# Editing a nanobody against a putative quinol monooxygenase

A phenylalanine on a strand of the target, with helices and several glutamates nearby, marks the site for this nanobody. The target is a putative quinol monooxygenase from Phaeobacter, possibly one domain of it. Every structure and effect on binding here is a prediction, presumably a reasonable one, and none is measured.

Target sequence: MQEAIIVTIKPIRETREAIISMLKEMIRKTQDFPGCLTARFLDSQDRKELVIFQVWDSSEALEAYLTWRAERGDFMQINDYIEEEQVFRTYSVLV

Starting nanobody: QVQLVESGGGLVQPGRSLRLSCAASGYTSSLIIMAWYRQAPGKQRELVASILISGYTKYADSVKGRFTISRDNGKNTVYLQMNSLKPEDTAVYYCNVVLENYWGQGTQVTVSS

Backbone model:
């Protein structure tokens, strides 16, 4: 069963370009991680919200990826660039 | 925004058991990875156990076979069943939602005769 994850980020205005650059590099690595079917990085129209959208071939693959990121501390390094906590939401893919 | 409330700590004799609970509220995240950490006086905070939303668990070597982490996904409550407690388990135990980087205030566990 394919699994999707949506990560919502509210960047600090003054360092927005820095966090975008950091996340672009991270998402390029995500696209090559085993089981990743797609990984996209999105900006809201008012530029106050960034969204990471990923689809994985299984929940096991997604969880392996997230565990890998957590053990490396990769998402923690962006904490100084965001206004509030990242929001992580998972979904089963229906179509 | 996420609030974590730990409970279940206390003073117990070596060899006894305790069960810790951590209830999460105020979340909009799926809380994919939840964990228990502990910190003894004069030591660094260390991972005790973690549990994924799938139910997959990891344990520190020092607690394997004695501690069991579990979660109720319907309520996003995580538990730590602590059996065969030893004096070296004495610490403040913290609940953590790993990806969101929120921490509870901690609950004291003291194992002493």
């Amino acid at each position: 069963m394919q699994e999707a994850i949506i990560v919502t980020i509210k960047p600090i205005r003054e360092t927005r370009e820095a966090i975008i650059s950091m996340l672009k590099e991270m998402i390029r690595k995500t696209q090559d991680f085993p089981g990743c079917l797609t990984a996209r990085f999105l900006d809201s129209q008012d530029r106050k919200e960034l969204v990471i959208f990923q689809v994985w071939d299984s929940s096991e693959a997604l969880e392996a990826y997230l565990t890998w990121r957590a053990e490396r501390g990769d998402f923690m390094q962006i904490n100084d660039y965001i206004e509030e906590e990242q929001v992580f939401r998972t979904y089963s893919v229906l179509v | 925004q996420v609030q974590l409330v730990e409970s279940g700590g206390g003073l117990v004799q070596p060899g006894r058991s305790l069960r810790l609970s951590c209830a999460a509220s105020g979340y909009t995240s799926s809380l994919i990875i939840m964990a228990w950490y502990r910190q003894a006086p004069g030591k660094q905070r260390e991972l005790v156990a973690s549990i994924l939303i799938s139910g997959y668990t990891k344990y520190a070597d020092s607690v394997k076979g004695r501690f069991t982490i579990s979660r109720d996904n319907g309520k996003n409550t995580v538990y730590l069943q602590m059996n065969s407690l030893k004096p070296e388990d004495t610490a403040v135990y913290y609940c953590n939602v790993v990806l969101e980087n929120y921490w509870g205030q901690g609950t004291q566990v003291t194992v002493s005769s």

Numbering is sequential along each chain and follows no antibody scheme. Each variant is made from the parent, the best design so far, and compared with it. Residues belong to the binder unless marked as the target's.

## 1. L99→Y

L99, in CDR3, packs against target L66 and F88. The variant is predicted to bind less strongly than the parent. It has no reliable pose, so new contacts cannot be read, but a phenol ring may be too bulky for this hydrophobic patch.

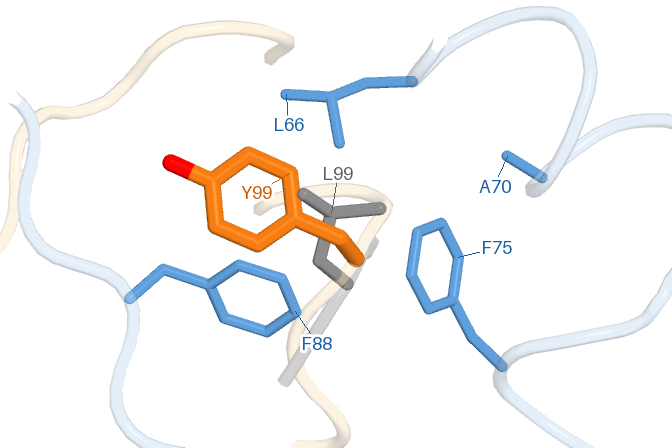
L99→Y beside target L66, A70, F75 and F88, with the old side chain gray, the new one orange and target residues blue. Throughout, dashed lines are the polar contacts of just the one model drawn; the text counts only contacts that most of the models share.

## 2. S29→F + S54→K

S29 in CDR1 hydrogen-bonds to the backbone of target F88, and S54 in CDR2 to target E63. The predicted effect is to reduce binding. The model finds no settled placement. Phenylalanine cannot make the serine's side-chain bond, though the lysine may share the blame.

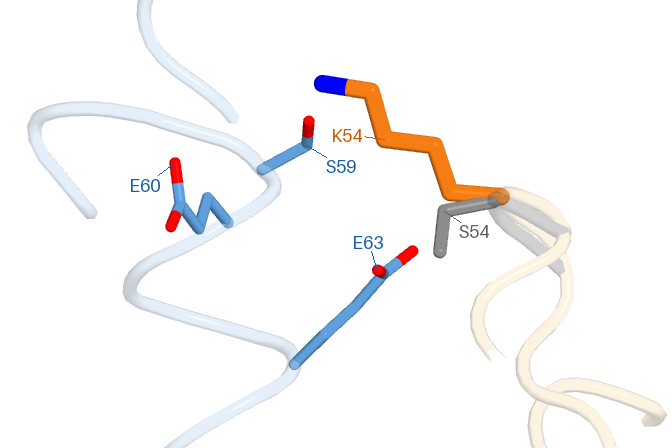
S54→K, overlaid on the parent's pose, near target S59, E60 and E63.

## 3. I32→L + S54→A + L99→P

I32 in CDR1 rests on target L66 and T90, S54 bonds to target E63, and L99 meets target L66 and F88. Predicted affinity is flagged as down. The pose is uncertain. Alanine removes a hydroxyl and proline constrains the CDR3 backbone, but no edit can be singled out.

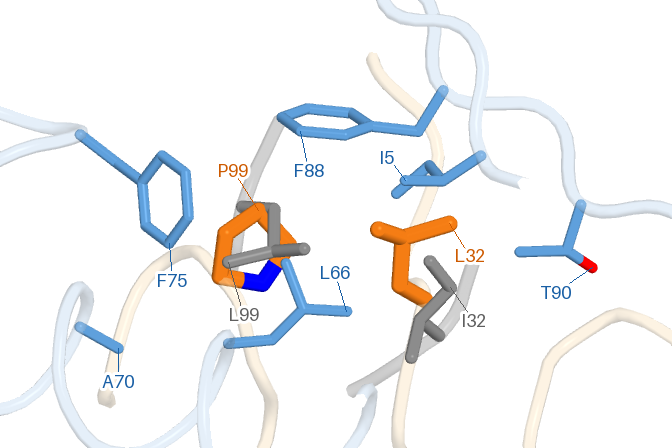
I32→L and L99→P with target I5, L66, F75, F88 and T90.

## 4. S29→L + Y102→G

S29 bonds to the target F88 backbone, while Y102 in CDR3 both packs against and hydrogen-bonds to target E85. With these edits, modelled binding goes down. No dependable complex emerges, perhaps because two hydroxyls that locate the binder disappear together.

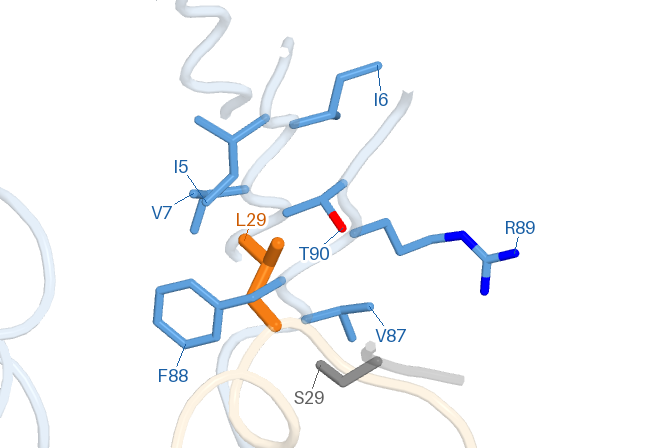
S29→L, overlaid on the parent's pose, near target V87, F88, R89 and T90.

## 5. L31→V + Y102→L

L31 in CDR1 has no lasting contact with the target, and Y102 engages target E85. In silico, the pair should lower affinity. The placement is again unclear. Leucine cannot hydrogen-bond to a carboxylate as tyrosine does, although valine could also disturb CDR1.

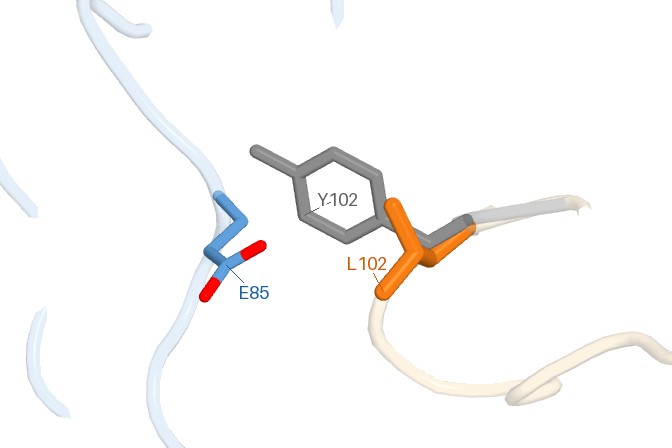
Y102→L, overlaid on the parent's pose, beside target E85.

## 6. K58→L

K58, in CDR2, forms a salt bridge with target E71. The variant is expected to bind more weakly than the parent. It yields no trustworthy pose. As a lone edit, it suggests that a positive charge is useful opposite this acidic helix.

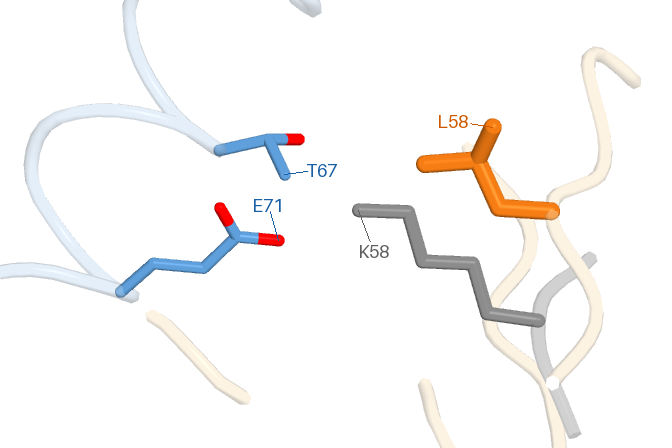
K58→L near target T67 and E71.

## 7. S54→N + L99→V + E100→A

S54 bonds to target E63, L99 packs against target L66 and F88, and E100 only grazes target E85 and F88. The predicted effect is to improve binding greatly, and this variant becomes the parent.

The binder shifts on the target. N54 hydrogen-bonds to target S59, V99 sits against target F75 and F88, and A100 brushes target M76. In CDR1, Y27 gains packing on target E85, while S29 bonds to the target Q86 backbone and touches target V87. The bonds from S29 and S30 to the target F88 backbone are lost, as is L52's packing on target E63.

The smaller valine may let CDR3 settle against the two phenylalanines, and alanine removes a negative charge near target E85. Both are plausible, but the credit belongs to all three edits together.

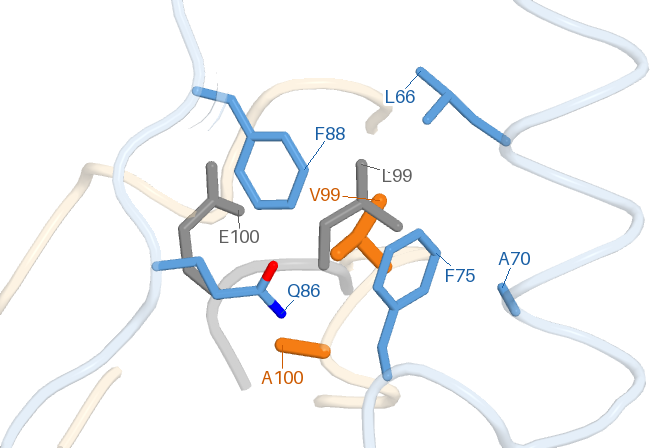
L99→V and E100→A with target L66, A70, F75, Q86 and F88.

## 8. Y56→H + V99→F

Y56 in CDR2 lies across target S59, E60 and E63, and V99 meets target F75 and F88. The affinity prediction is sharply down. No firm pose remains. As with tyrosine earlier, a ring at 99 may crowd the patch, while histidine at 56 offers less surface to the helix.

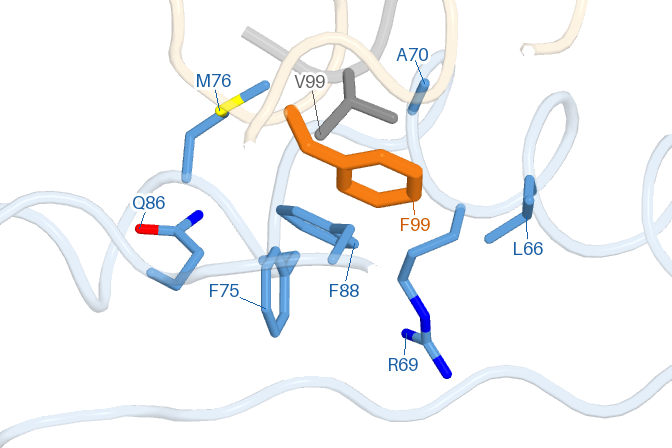
V99→F among target L66, R69, F75, M76 and F88.

## 9. L52→S + N54→S

L52 in CDR2 lightly touches target S59, L62 and L66, and N54 bonds to target S59. Make both edits and predicted binding falls steeply. The model cannot place the variant with confidence. Two shorter side chains may leave CDR2 unable to reach the helix.

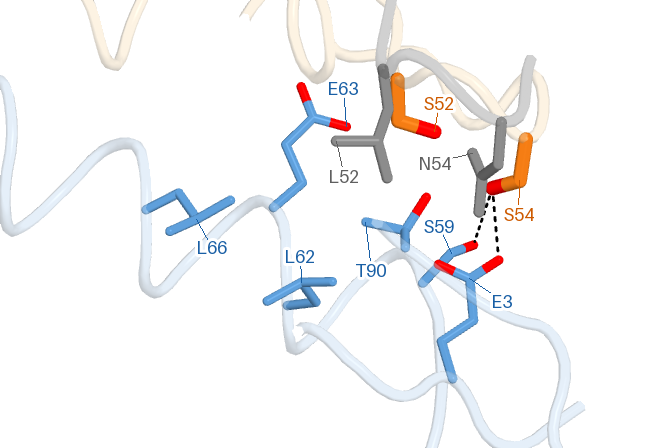
L52→S and N54→S near target E3, S59, L62, E63 and L66.

## 10. S50→E + I53→L

In CDR2, S50 just reaches target E63 and I53 packs against target T90. By computation, these edits should lower affinity a great deal. The pose is unresolved. A new carboxylate beside target E63 would probably be repelled, though the leucine's part is unknown.

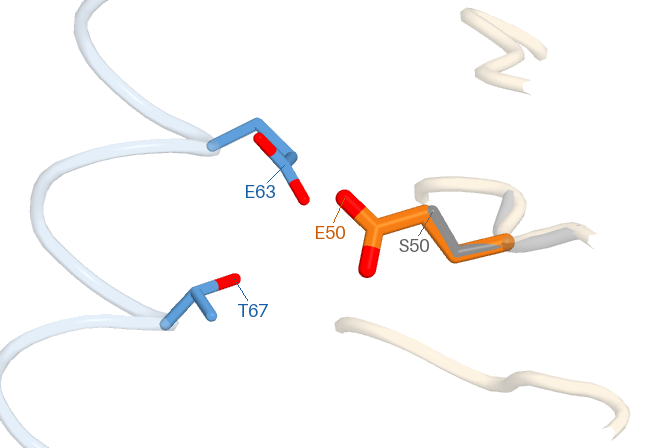
S50→E, overlaid on the parent's pose, near target E63 and T67.

## 11. I32→M + Y56→I + Y102→I

I32 contacts target I5, L66 and F88, Y56 covers target S59, E60 and E63, and Y102 bonds to target E85. The variant is predicted to bind far less strongly than the parent. It has no convincing pose. Two contacting rings vanish and a branched side chain becomes a flexible one, so the cause may be shared.

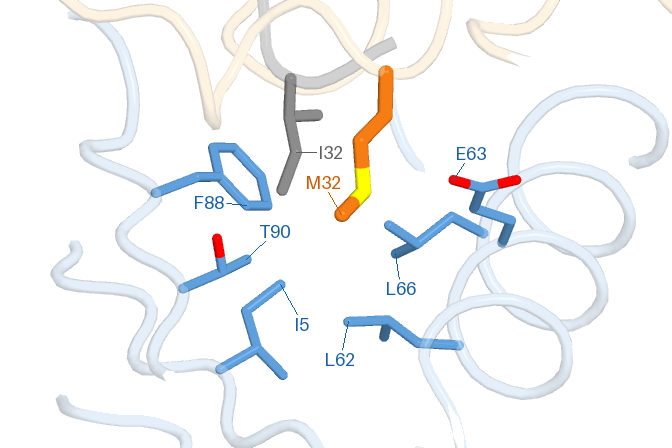
I32→M among target I5, L62, L66, F88 and T90.

## 12. T57→A

T57 in CDR2 makes no persistent target contact. The edit does essentially nothing to predicted binding, and the parent is kept. A57 is equally out of reach, which likely explains the tolerance. At target E85, a hydrogen bond from T28 replaces packing by Y27.

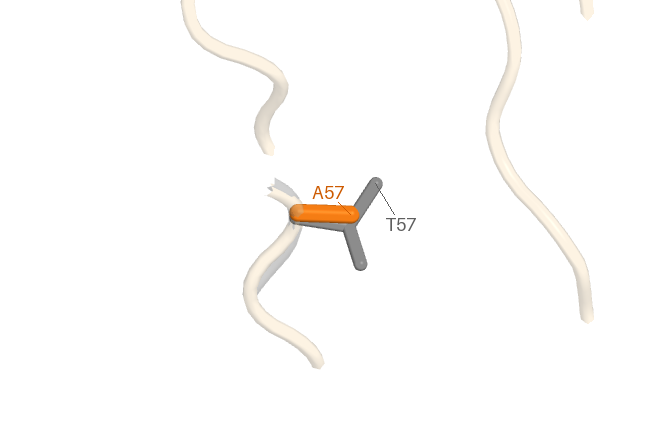
T57→A, with no target residue close enough to be drawn.

## 13. I53→T

I53 packs against target T90. Predicted affinity is flagged as up, and the variant becomes the parent.

T53 only skims target T90. Elsewhere, S29 regains its bond to the target F88 backbone, S50 bonds to target E63 and T28 bonds to target E85. Y27 loses target E85, and I32 loses target I5 and L66. Threonine keeps isoleucine's branching with less bulk, which may let the loops settle into these hydrogen bonds. The T28 bond also appears in variant 12, so it is unlikely to explain the gain alone.

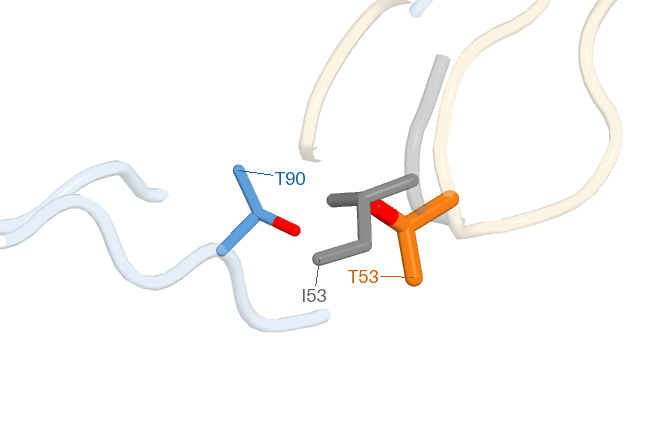
I53→T beside target T90.

## 14. S30→L + L52→S

In this parent, S30 hydrogen-bonds to target E85 and L52 packs against target S59 and E63. With both edits, expected binding drops heavily. No stable placement is found. The variant sacrifices a hydroxyl facing an acid and a leucine lying on the helix, and either could matter.

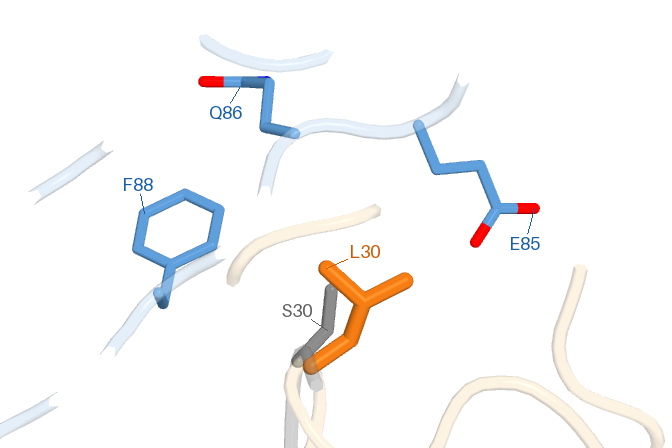
S30→L near target E85, Q86 and F88.

## 15. Y56→A

Y56 spans target S59, E60 and E63. In silico, the edit should weaken binding severely. The pose becomes uncertain. This single edit shows that the model depends on the tyrosine, probably as a broad cover for the helix, which fits the losses in variants carrying histidine or isoleucine here.

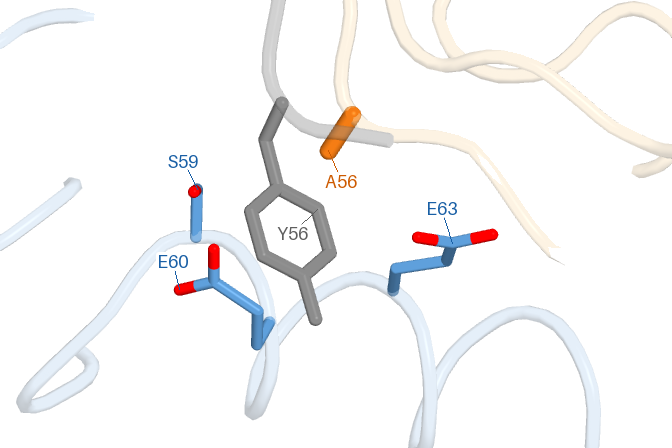
Y56→A opposite target S59, E60 and E63.

## 16. I33→L + T57→A

I33 in CDR1 packs against target E63 and L66, while T57 has no regular partner on the target. The variant is predicted to bind more strongly than the parent, and both edits carry forward.

L33 touches the same two residues, A57 stays clear of the target, and V98 loses its packing on target T67. Since T57→A alone is neutral in an earlier parent, leucine is the likelier source of the gain. Its shape may suit the helix better, but the contacts do not explain the result.

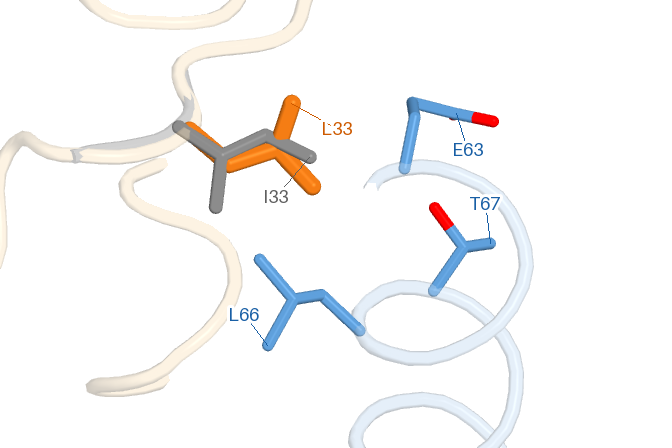
I33→L against target E63, L66 and T67.

## 17. L52→S + V99→L + A100→V

L52 lies on target S59 and E63, V99 packs against target L66, F75 and F88, and A100 grazes target M76 and E85. The computed effect is to reduce binding substantially.

The pose moves. S52 touches and hydrogen-bonds to target E63, L99 meets target R69, F75 and F88, V100 reaches target F88, and I32 regains target L66. However, T28 loses target E85, and S29 loses target Q86 and V87. Extra bulk in CDR3 may lever CDR1 away, although L52→S also appears in two other large predicted losses.

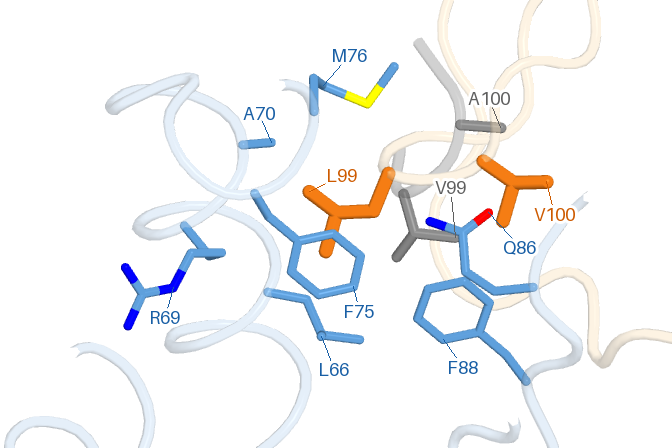
V99→L and A100→V with target L66, R69, F75, M76 and F88.

## 18. Y27→L + T53→G + N101→D

Y27 has no consistent target contact in this parent, T53 skims target T90, and N101 in CDR3 packs against target M76. The affinity forecast is strongly down.

L27 now touches target E85, G53 makes no steady contact, and D101 still meets target M76. T28 loses its bond to target E85, and S29 its bond to the target F88 backbone. Those losses may underlie the drop, as may a looser CDR2 or added negative charge near an acidic site.

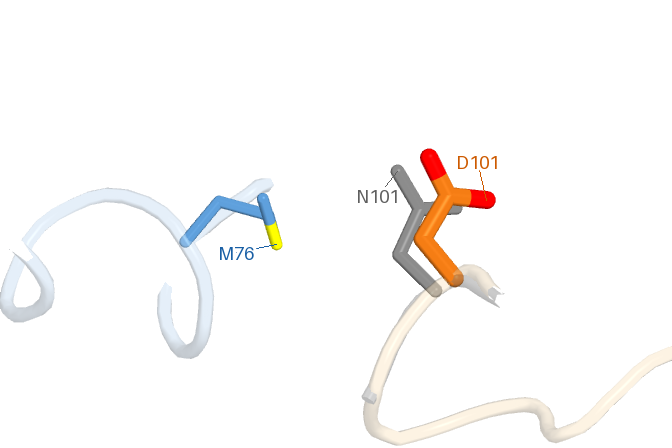
N101→D beside target M76.

## The final design

The best design is variant 16, which carries I33→L + I53→T + S54→N + T57→A + L99→V + E100→A. It is predicted to bind far more strongly than the starting nanobody, and its interface is modelled with confidence.

Final sequence: QVQLVESGGGLVQPGRSLRLSCAASGYTSSLILMAWYRQAPGKQRELVASILTNGYAKYADSVKGRFTISRDNGKNTVYLQMNSLKPEDTAVYYCNVVVANYWGQGTQVTVSS

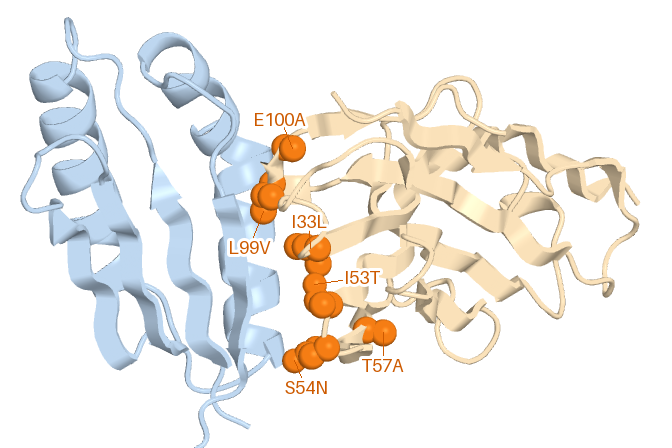
The whole final complex, with the target pale blue, the binder pale orange and side chains that differ from the start as orange spheres.

## What the predictions favor

On the hydrophobic patch of target L66, F75 and F88, the predictions favor a compact valine at 99, with a small, uncharged alanine beside it at 100. I32 packs against target F88 and T90, L33 against target E63 and L66, and N101 against target M76.

Along target E85 to F88, they favor hydroxyl side chains. T28 and Y102 bond to target E85, and S29 bonds to the backbone of target Q86 and F88.

Against the helix bearing target S59, E60 and E63, they favor broad packing from Y56 and L52, surrounded by polar partners. S50 bonds to target E63, N54 bonds to target E3 and S59, and K58 supplies a positive charge that now pairs with target E63. Threonine is preferred to isoleucine at 53, and 57 tolerates alanine.

Single edits argue most clearly against tyrosine at 99, alanine at 56 and leucine in place of K58. Combined edits also caution, less firmly, against shrinking L52, adding bulk at 99 and 100, removing hydroxyls at 29, 30 or 102, and bringing new acidic side chains to this glutamate-rich site.